# Interface changes in a minibinder against a Pallidibacillus glutaredoxin family protein

A threonine near the end of a surface helix marked the binding site on the target, a glutaredoxin family protein from Pallidibacillus. It offered a 94-residue minibinder both a packing surface and a backbone hydrogen bond.

Target sequence: MVELILYAREGCHLCEEAELQLKVLQTSFPFNVKQIDIETDDQLNLKYGLSIPVIEYKGQVIQEGKIDTGKLILILQKIMEDNGCTI

Starting binder sequence: QPNIKEIMLSIYKRIKKNNGSDDDEDAELLKKIPQAIAQVPQGPETEKMMKIAAIDLLQILQDITNNKGGSRRSRRKLRRRLRRLLRRLRRLRR

Folding the sequences together gives this model.
Amino acid sequence: MVELILYAREGCHLCEEAELQLKVLQTSFPFNVKQIDIETDDQLNLKYGLSIPVIEYKGQVIQEGKIDTGKLILILQKIMEDNGCTI
Amino acid sequence: QPNIKEIMLSIYKRIKKNNGSDDDEDAELLKKIPQAIAQVPQGPETEKMMKIAAIDLLQILQDITNNKGGSRRSRRKLRRRLRRLLRRLRRLRR
């Protein structure tokens, strides 16, 4: 099963938008989301604190900040193809 | 998995919380969304179009969070998206 990691924090407006975008796309694409609160880890806060929300797949950032739904769909389509998943 | 209507209502609540428009027309269009979502029959015949409508609702949220300055061009785009969303949901009510 494809897993995406969402790095976020409480009170982050763009993070809340990203959460909703991922929830909508989960109705069309078979993936899981692991949400990590960067405030729980000083190293994550240093790494991503100015970039959140950060969406990561297999250790690579696929989008950050203002998440574009259209671009995210295209990236997910490629990820699904690479994993042999039918849509 | 949450059903698509629950997700759409969550997006609507975010839209309502972030809407700073003083325009009565925007408020009137927004009020119609929860009922329009609720009136769509659940089933495979509406599922694909409801997912499209959910993406429209996401675009409305993005427009509102980008348009905190309230420019006239941005408000017209928002109203056009709201009307398109409501038209789609109305067509699905059969």

All structures and outcomes described here were computed, and none was measured in an experiment.

The starting binder met this threonine, target T27, with I4 from helix 1 and K51 from helix 3. These two helices covered the nonpolar target residues L20 and V24 and reached the acidic pair E16 and E17, while helix 3 also hydrogen-bonded to the target loop at K66 and I67. Below, residues belong to the binder unless assigned to the target.

## R14E

With R14E, predicted binding stayed about where it was. R14, in helix 1, had formed a salt bridge with target E16 and rested against target L20. Glutamate kept the latter contact but placed a like charge near target E16, and T65 lost its hydrogen bond to target K66. The salt bridge therefore seemed to contribute little in the starting design, which remained the baseline.

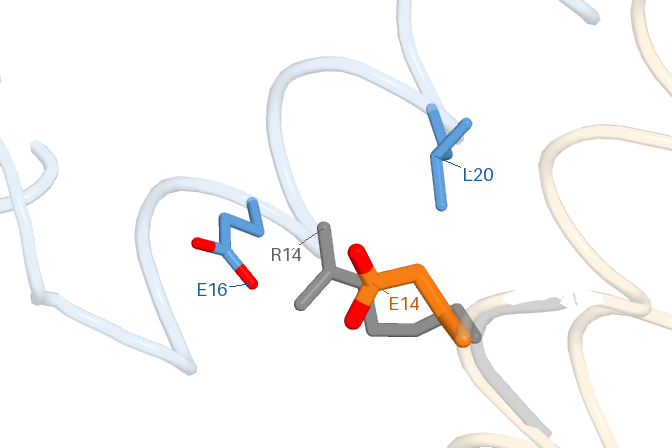
R14E is shown with target E16 and L20, with the old side chain in gray, the new one in orange and target residues in blue. Only one of the repeated predictions is pictured each time, with dashes for its possible hydrogen bonds; the text counts only contacts that most of the models share.

## I7V

Upon I7V, the complex was predicted to form more readily. Isoleucine at this helix 1 position had contacted target K23. Valine reached both K23 and V24 of the target, and P2 gained a contact with target Q26. Removing one carbon may have let the helix settle closer. This design became the baseline.

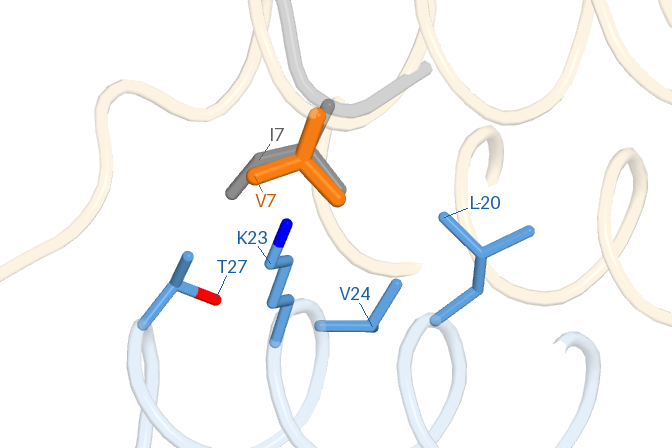
I7V is shown with target L20, K23, V24 and T27.

## K51R

K51R weakened modelled binding to the target. The lysine had lain against target T27 and donated a hydrogen bond to its backbone, whereas the arginine design could not be placed reliably. Since the charge was conserved, the broader guanidinium group may have been a poorer fit. Lysine was retained.

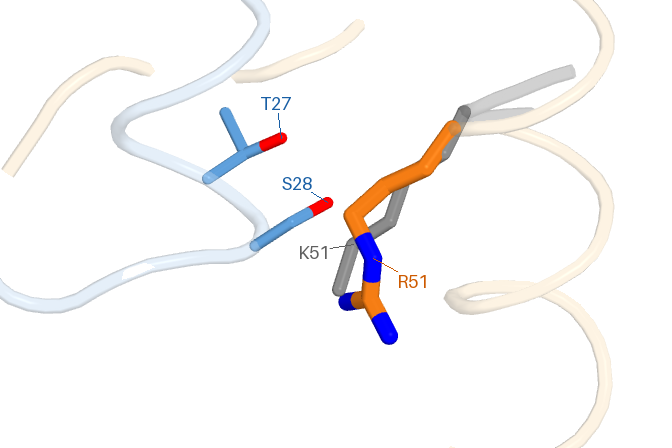
K51R is shown beside target T27 and S28.

## I4R

If tested, I4R would be expected to fall far behind the baseline. Isoleucine had supplied a compact nonpolar contact with target T27, and no dependable binding geometry emerged with arginine. A long, charged side chain was plausibly costly to accommodate there, and the change was dropped.

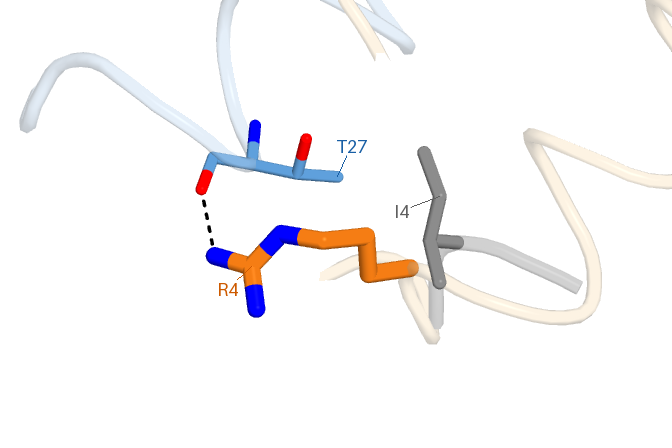
I4R is shown beside target T27.

## P2L

The predicted consequence of P2L was greatly weakened binding. P2, in the loop before helix 1, had rested on target Q26; with leucine, the arrangement of the complex became uncertain. Proline restricts the backbone, so its rigidity may have helped position the binder's amino terminus. The baseline kept P2.

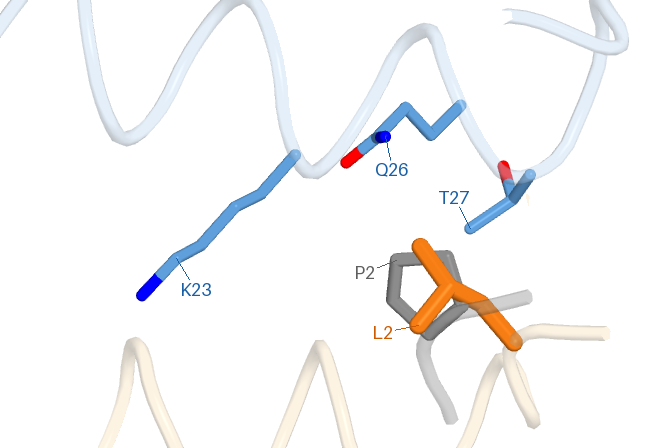
P2L is shown with target K23, Q26 and T27.

## I11V

For the I11V design, computed affinity improved greatly. Both side chains contacted target L20 from helix 1, so the differences lay elsewhere. R14 gained a hydrogen bond to the backbone of target H13 and Q62 gained one to target T69, while A54 lost its packing with target V24 and L58 with target L20. The smaller residue may have allowed the helices to reseat more favorably. I11V joined I7V in the baseline.

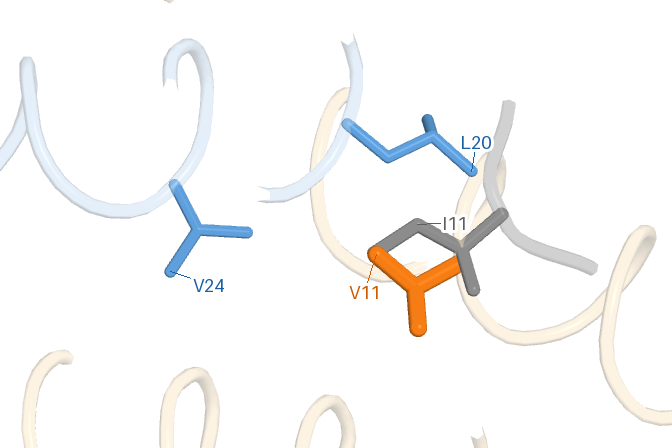
I11V is shown with target L20 and V24.

## K51W/N66T

With K51W/N66T, predicted binding went down sharply. Tryptophan spread across target V24, L25, S28, F29 and I73 but gave up the lysine's backbone hydrogen bond to target T27. Farther along helix 3, threonine preserved the asparagine's bond to target K66, while R14 lost its bond to target H13. The wider nonpolar contact apparently did not offset the losses, although neither change was isolated. Both were discarded.

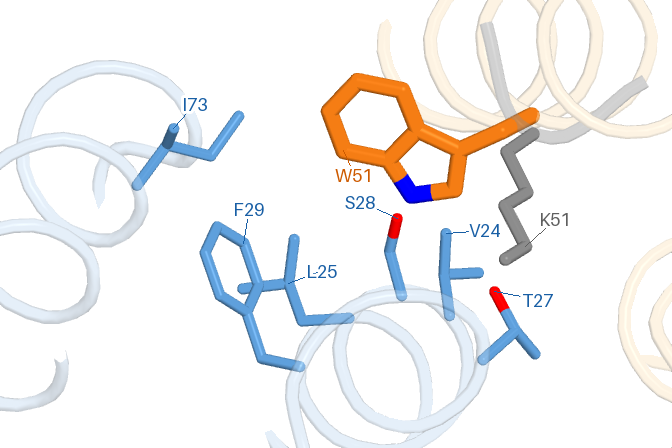
K51W is shown among target V24, L25, T27, S28, F29 and I73.

## Q59F/L61H

Upon Q59F/L61H, the modelled complex formed more readily. Both helix 3 positions had been marginal in the baseline, with Q59 grazing target T69 and G70, and L61 grazing target E17 and L20. Phenylalanine lay across target T69, G70 and I73, and histidine hydrogen-bonded to target E17.

R14 gained a salt bridge with target E17 but lost its bond to target H13 and its packing against target E16. Q62 exchanged a backbone bond to target I67 for a bond to target D68. An aromatic ring over the space left by a glycine and a donor beside a carboxylate were both plausible gains, though their shares could not be separated. The pair was carried forward.

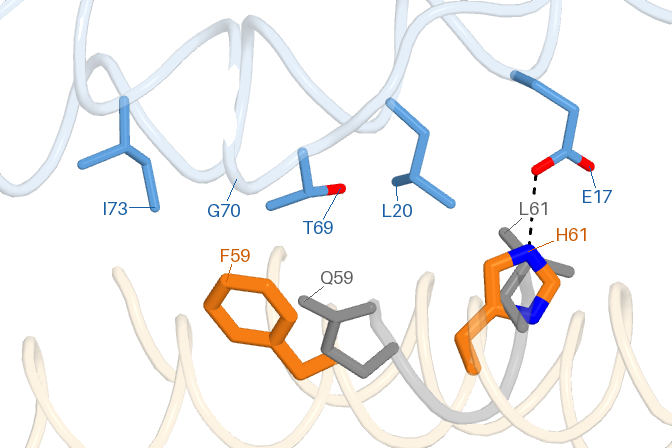
Q59F/L61H is shown with target E17, L20, T69, G70 and I73.

## V11A/F59H/H61L

V11A/F59H/H61L weakened predicted binding. Alanine still reached target L20, but H59 retained only target T69 from the phenylalanine's patch, and L61 could not hydrogen-bond to target E17. Q62 also lost its bond to target T69. New contacts elsewhere, including L58 with target L25, apparently did not compensate. The loss could not be assigned to one change, and the baseline stood.

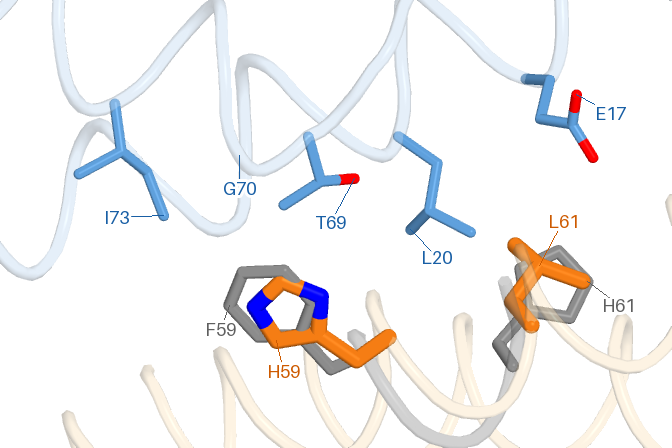
F59H/H61L is shown with target E17, L20, T69, G70 and I73.

## V11I/I55L

In a test, V11I/I55L would be expected to trail the baseline by a wide margin. The restored I11 touched target V24 as well as L20. In helix 3, I55 had sat against target L25, whereas leucine only skimmed that residue and its neighbors. Q62 lost its bond to target D68. Reversing the favorable I11V change probably contributed, and looser packing at position 55 may have added to the cost. Neither change was kept.

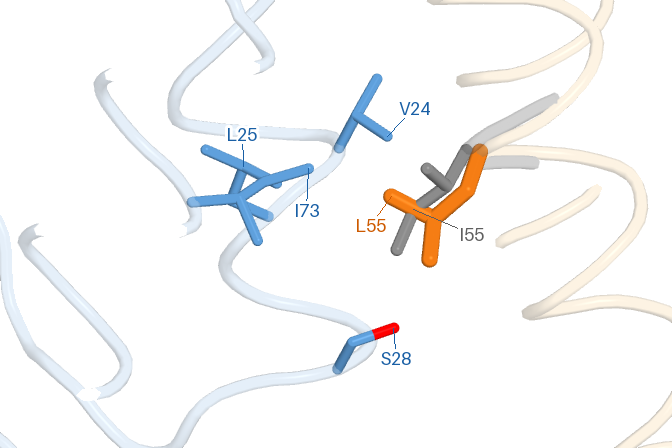
I55L is shown with target V24, L25, S28 and I73.

## N66Q

The computed consequence of N66Q was roughly preserved binding. The binder's asparagine had hydrogen-bonded to target K66, while the longer glutamine made only glancing contact with target K66 and D68. This bond at the edge of the site seemed dispensable, perhaps because water could satisfy the same groups. The baseline was unchanged.

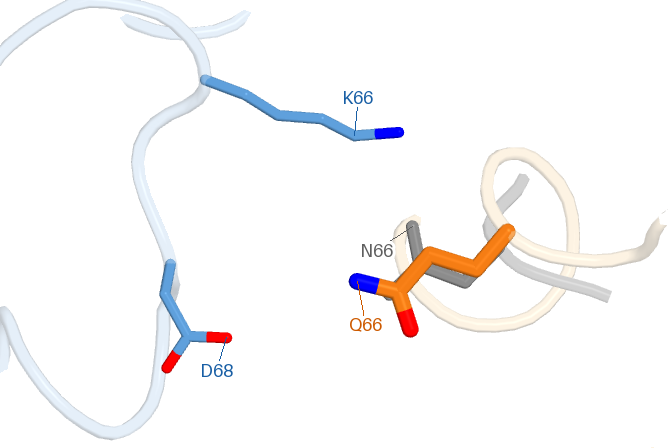
N66Q is shown beside target K66 and D68.

## Q62K

For the Q62K design, predicted affinity declined. From helix 3, glutamine had hydrogen-bonded to target D68 and T69, including the latter's backbone; lysine merely brushed target T69. An amide can both donate and accept hydrogen bonds, which probably suited this spot better than a positive charge did, even beside an aspartate. Q62 was retained.

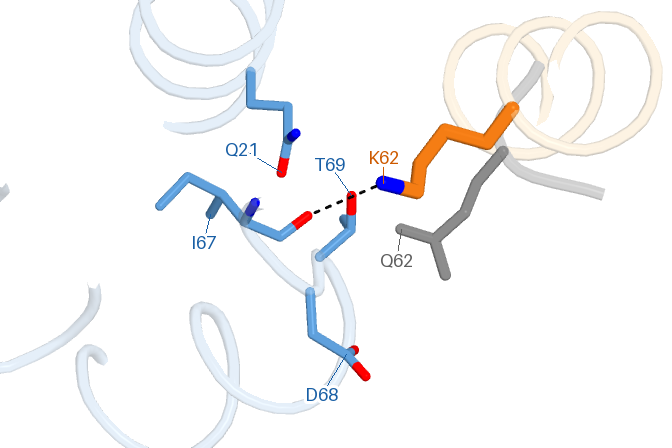
Q62K is shown with target Q21, I67, D68 and T69.

## V7Q/K51R/N66Q

With V7Q/K51R/N66Q, modelled binding fell steeply. Q7 kept the contacts with target K23 and V24 but brought a polar amide to them. R51 lay against target T27 and S28 without the lysine's backbone hydrogen bond, and Q66 again lacked the bond to target K66. Alone, K51R had been unfavorable and N66Q about neutral, which pointed to the arginine, possibly compounded by partial burial of Q7. The design was set aside.

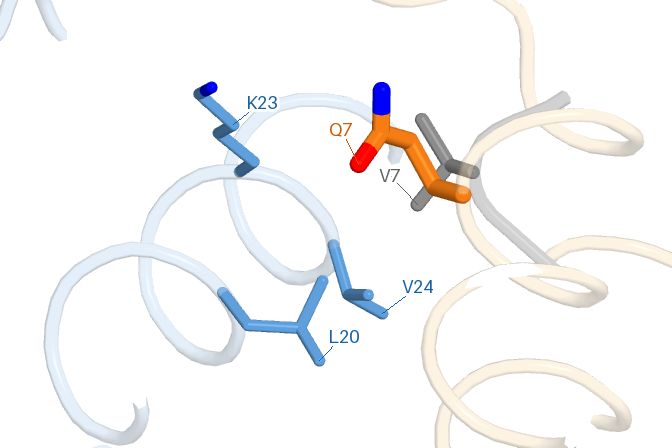
V7Q is shown with target L20, K23 and V24.

## I4V/S10L/S74A

Upon I4V/S10L/S74A, the complex was computed to form more readily. Valine preserved the contact with target T27. Also in helix 1, S10 had scarcely reached target L20, whereas leucine rested against target K23, presumably along its aliphatic stem. Position 74, in helix 4, had no consistent target contact before or after.

P2 and V7 both gained contact with target T27, although R14 lost its salt bridge with target E16 and Q62 its bonds to target D68 and the target T69 backbone. Closer packing along helix 1 may have outweighed these losses, but no single change could be credited. All three entered the baseline.

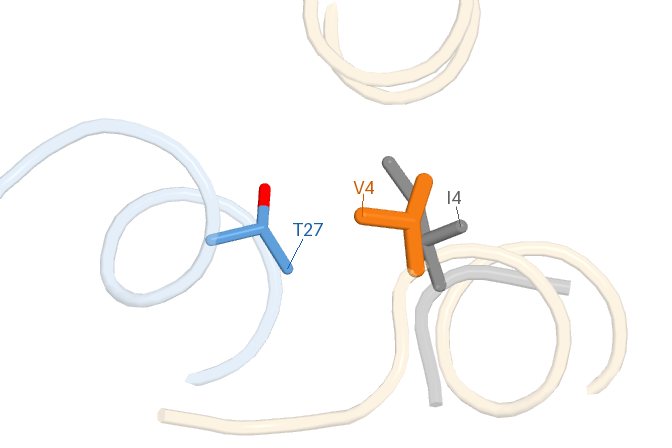
I4V is shown beside target T27.

## K51E/F59H

K51E/F59H weakened computed binding. Glutamate stayed against target T27 but, lacking a side-chain donor, lost the backbone hydrogen bond. Histidine touched target T69 without reaching target I73 as phenylalanine had, and P2 lost contact with target T27. Either change could have accounted for the decline, and neither was adopted.

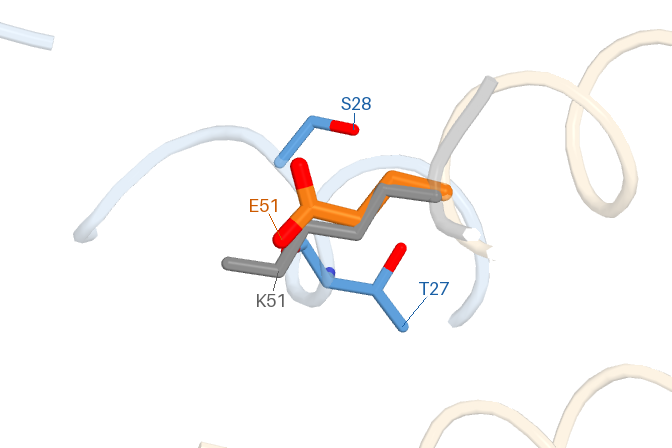
K51E is shown beside target T27 and S28.

## R14E/L58Q/H61E

If tested, R14E/L58Q/H61E would be expected to come out far behind the baseline. R14 and H61 had both engaged target E17, and L58 in helix 3 had covered target Q21 and V24. The new design gave no trustworthy placement, so its contacts were unknown. Repulsion between the added carboxylates and the acidic patch was a plausible cause, as was the loss of a central nonpolar side chain. The baseline was kept.

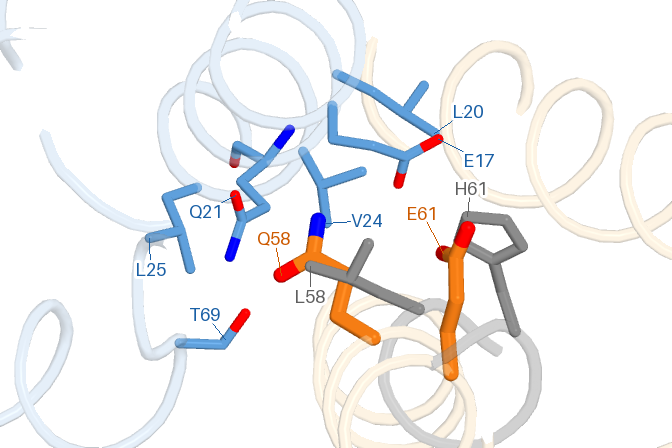
L58Q/H61E is shown laid onto the earlier design's pose, with target E17, L20, Q21, V24, L25 and T69.

## P2E/R14A/L58S

The predicted consequence of P2E/R14A/L58S was much weaker binding. E2 lost the proline's hold on target Q26 and T27, A14 could not form the salt bridge with target E17, and S58 kept target V24 but lost target Q21. The binder shifted, parting I55 from target L25 and breaking the bond from H61 to target E17. Weakening both ends and the middle of the interface together probably unseated it. None of the changes was retained.

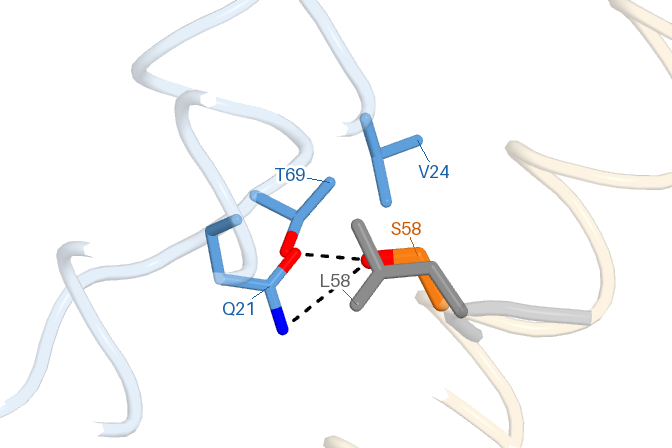
L58S is shown with target Q21, V24 and T69.

## I4V/I7V/S10L/I11V/Q59F/L61H/S74A

The best design overall combined these seven changes and was predicted to bind far better than the starting design, with a confidently modelled interface.

Final binder sequence: QPNVKEVMLLVYKRIKKNNGSDDDEDAELLKKIPQAIAQVPQGPETEKMMKIAAIDLLFIHQDITNNKGGSRRARRKLRRRLRRLLRRLRRLRR

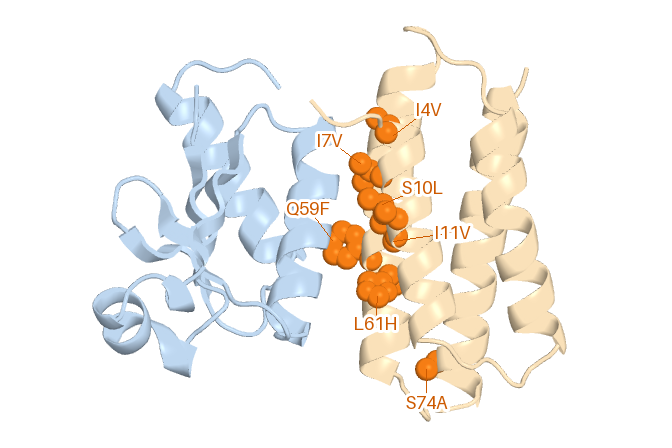
The whole final complex is shown with the target in pale blue, the binder in pale orange and the side chains that differ from the start as orange spheres.

Along helix 1, the predictions favored compact nonpolar residues facing target L20, K23, V24 and T27. Valine outperformed isoleucine at positions 7 and 11 in single changes, while V4 and L10 were supported only as part of a group. Proline was preferred at position 2, against target Q26 and T27.

Along helix 3, they favored lysine at position 51 as a donor to the target T27 backbone, nonpolar I55 and L58 over target L25 and V24, and phenylalanine at position 59 against target T69 and I73. The preferred polar partners were H61 for target E17 and Q62 for target T69. The evidence for positions 55, 58, 59 and 61 came only from combined changes. R14 also paired with target E17 in the final model, although it had tolerated charge reversal in the starting design, and position 66 accepted glutamine.

The predictions argued against leucine at position 2, arginine at position 4, lysine at position 62 and each design that replaced K51. Combinations that put polar residues at positions 7, 58 or 59, or clustered acidic residues near target E17, were also disfavored.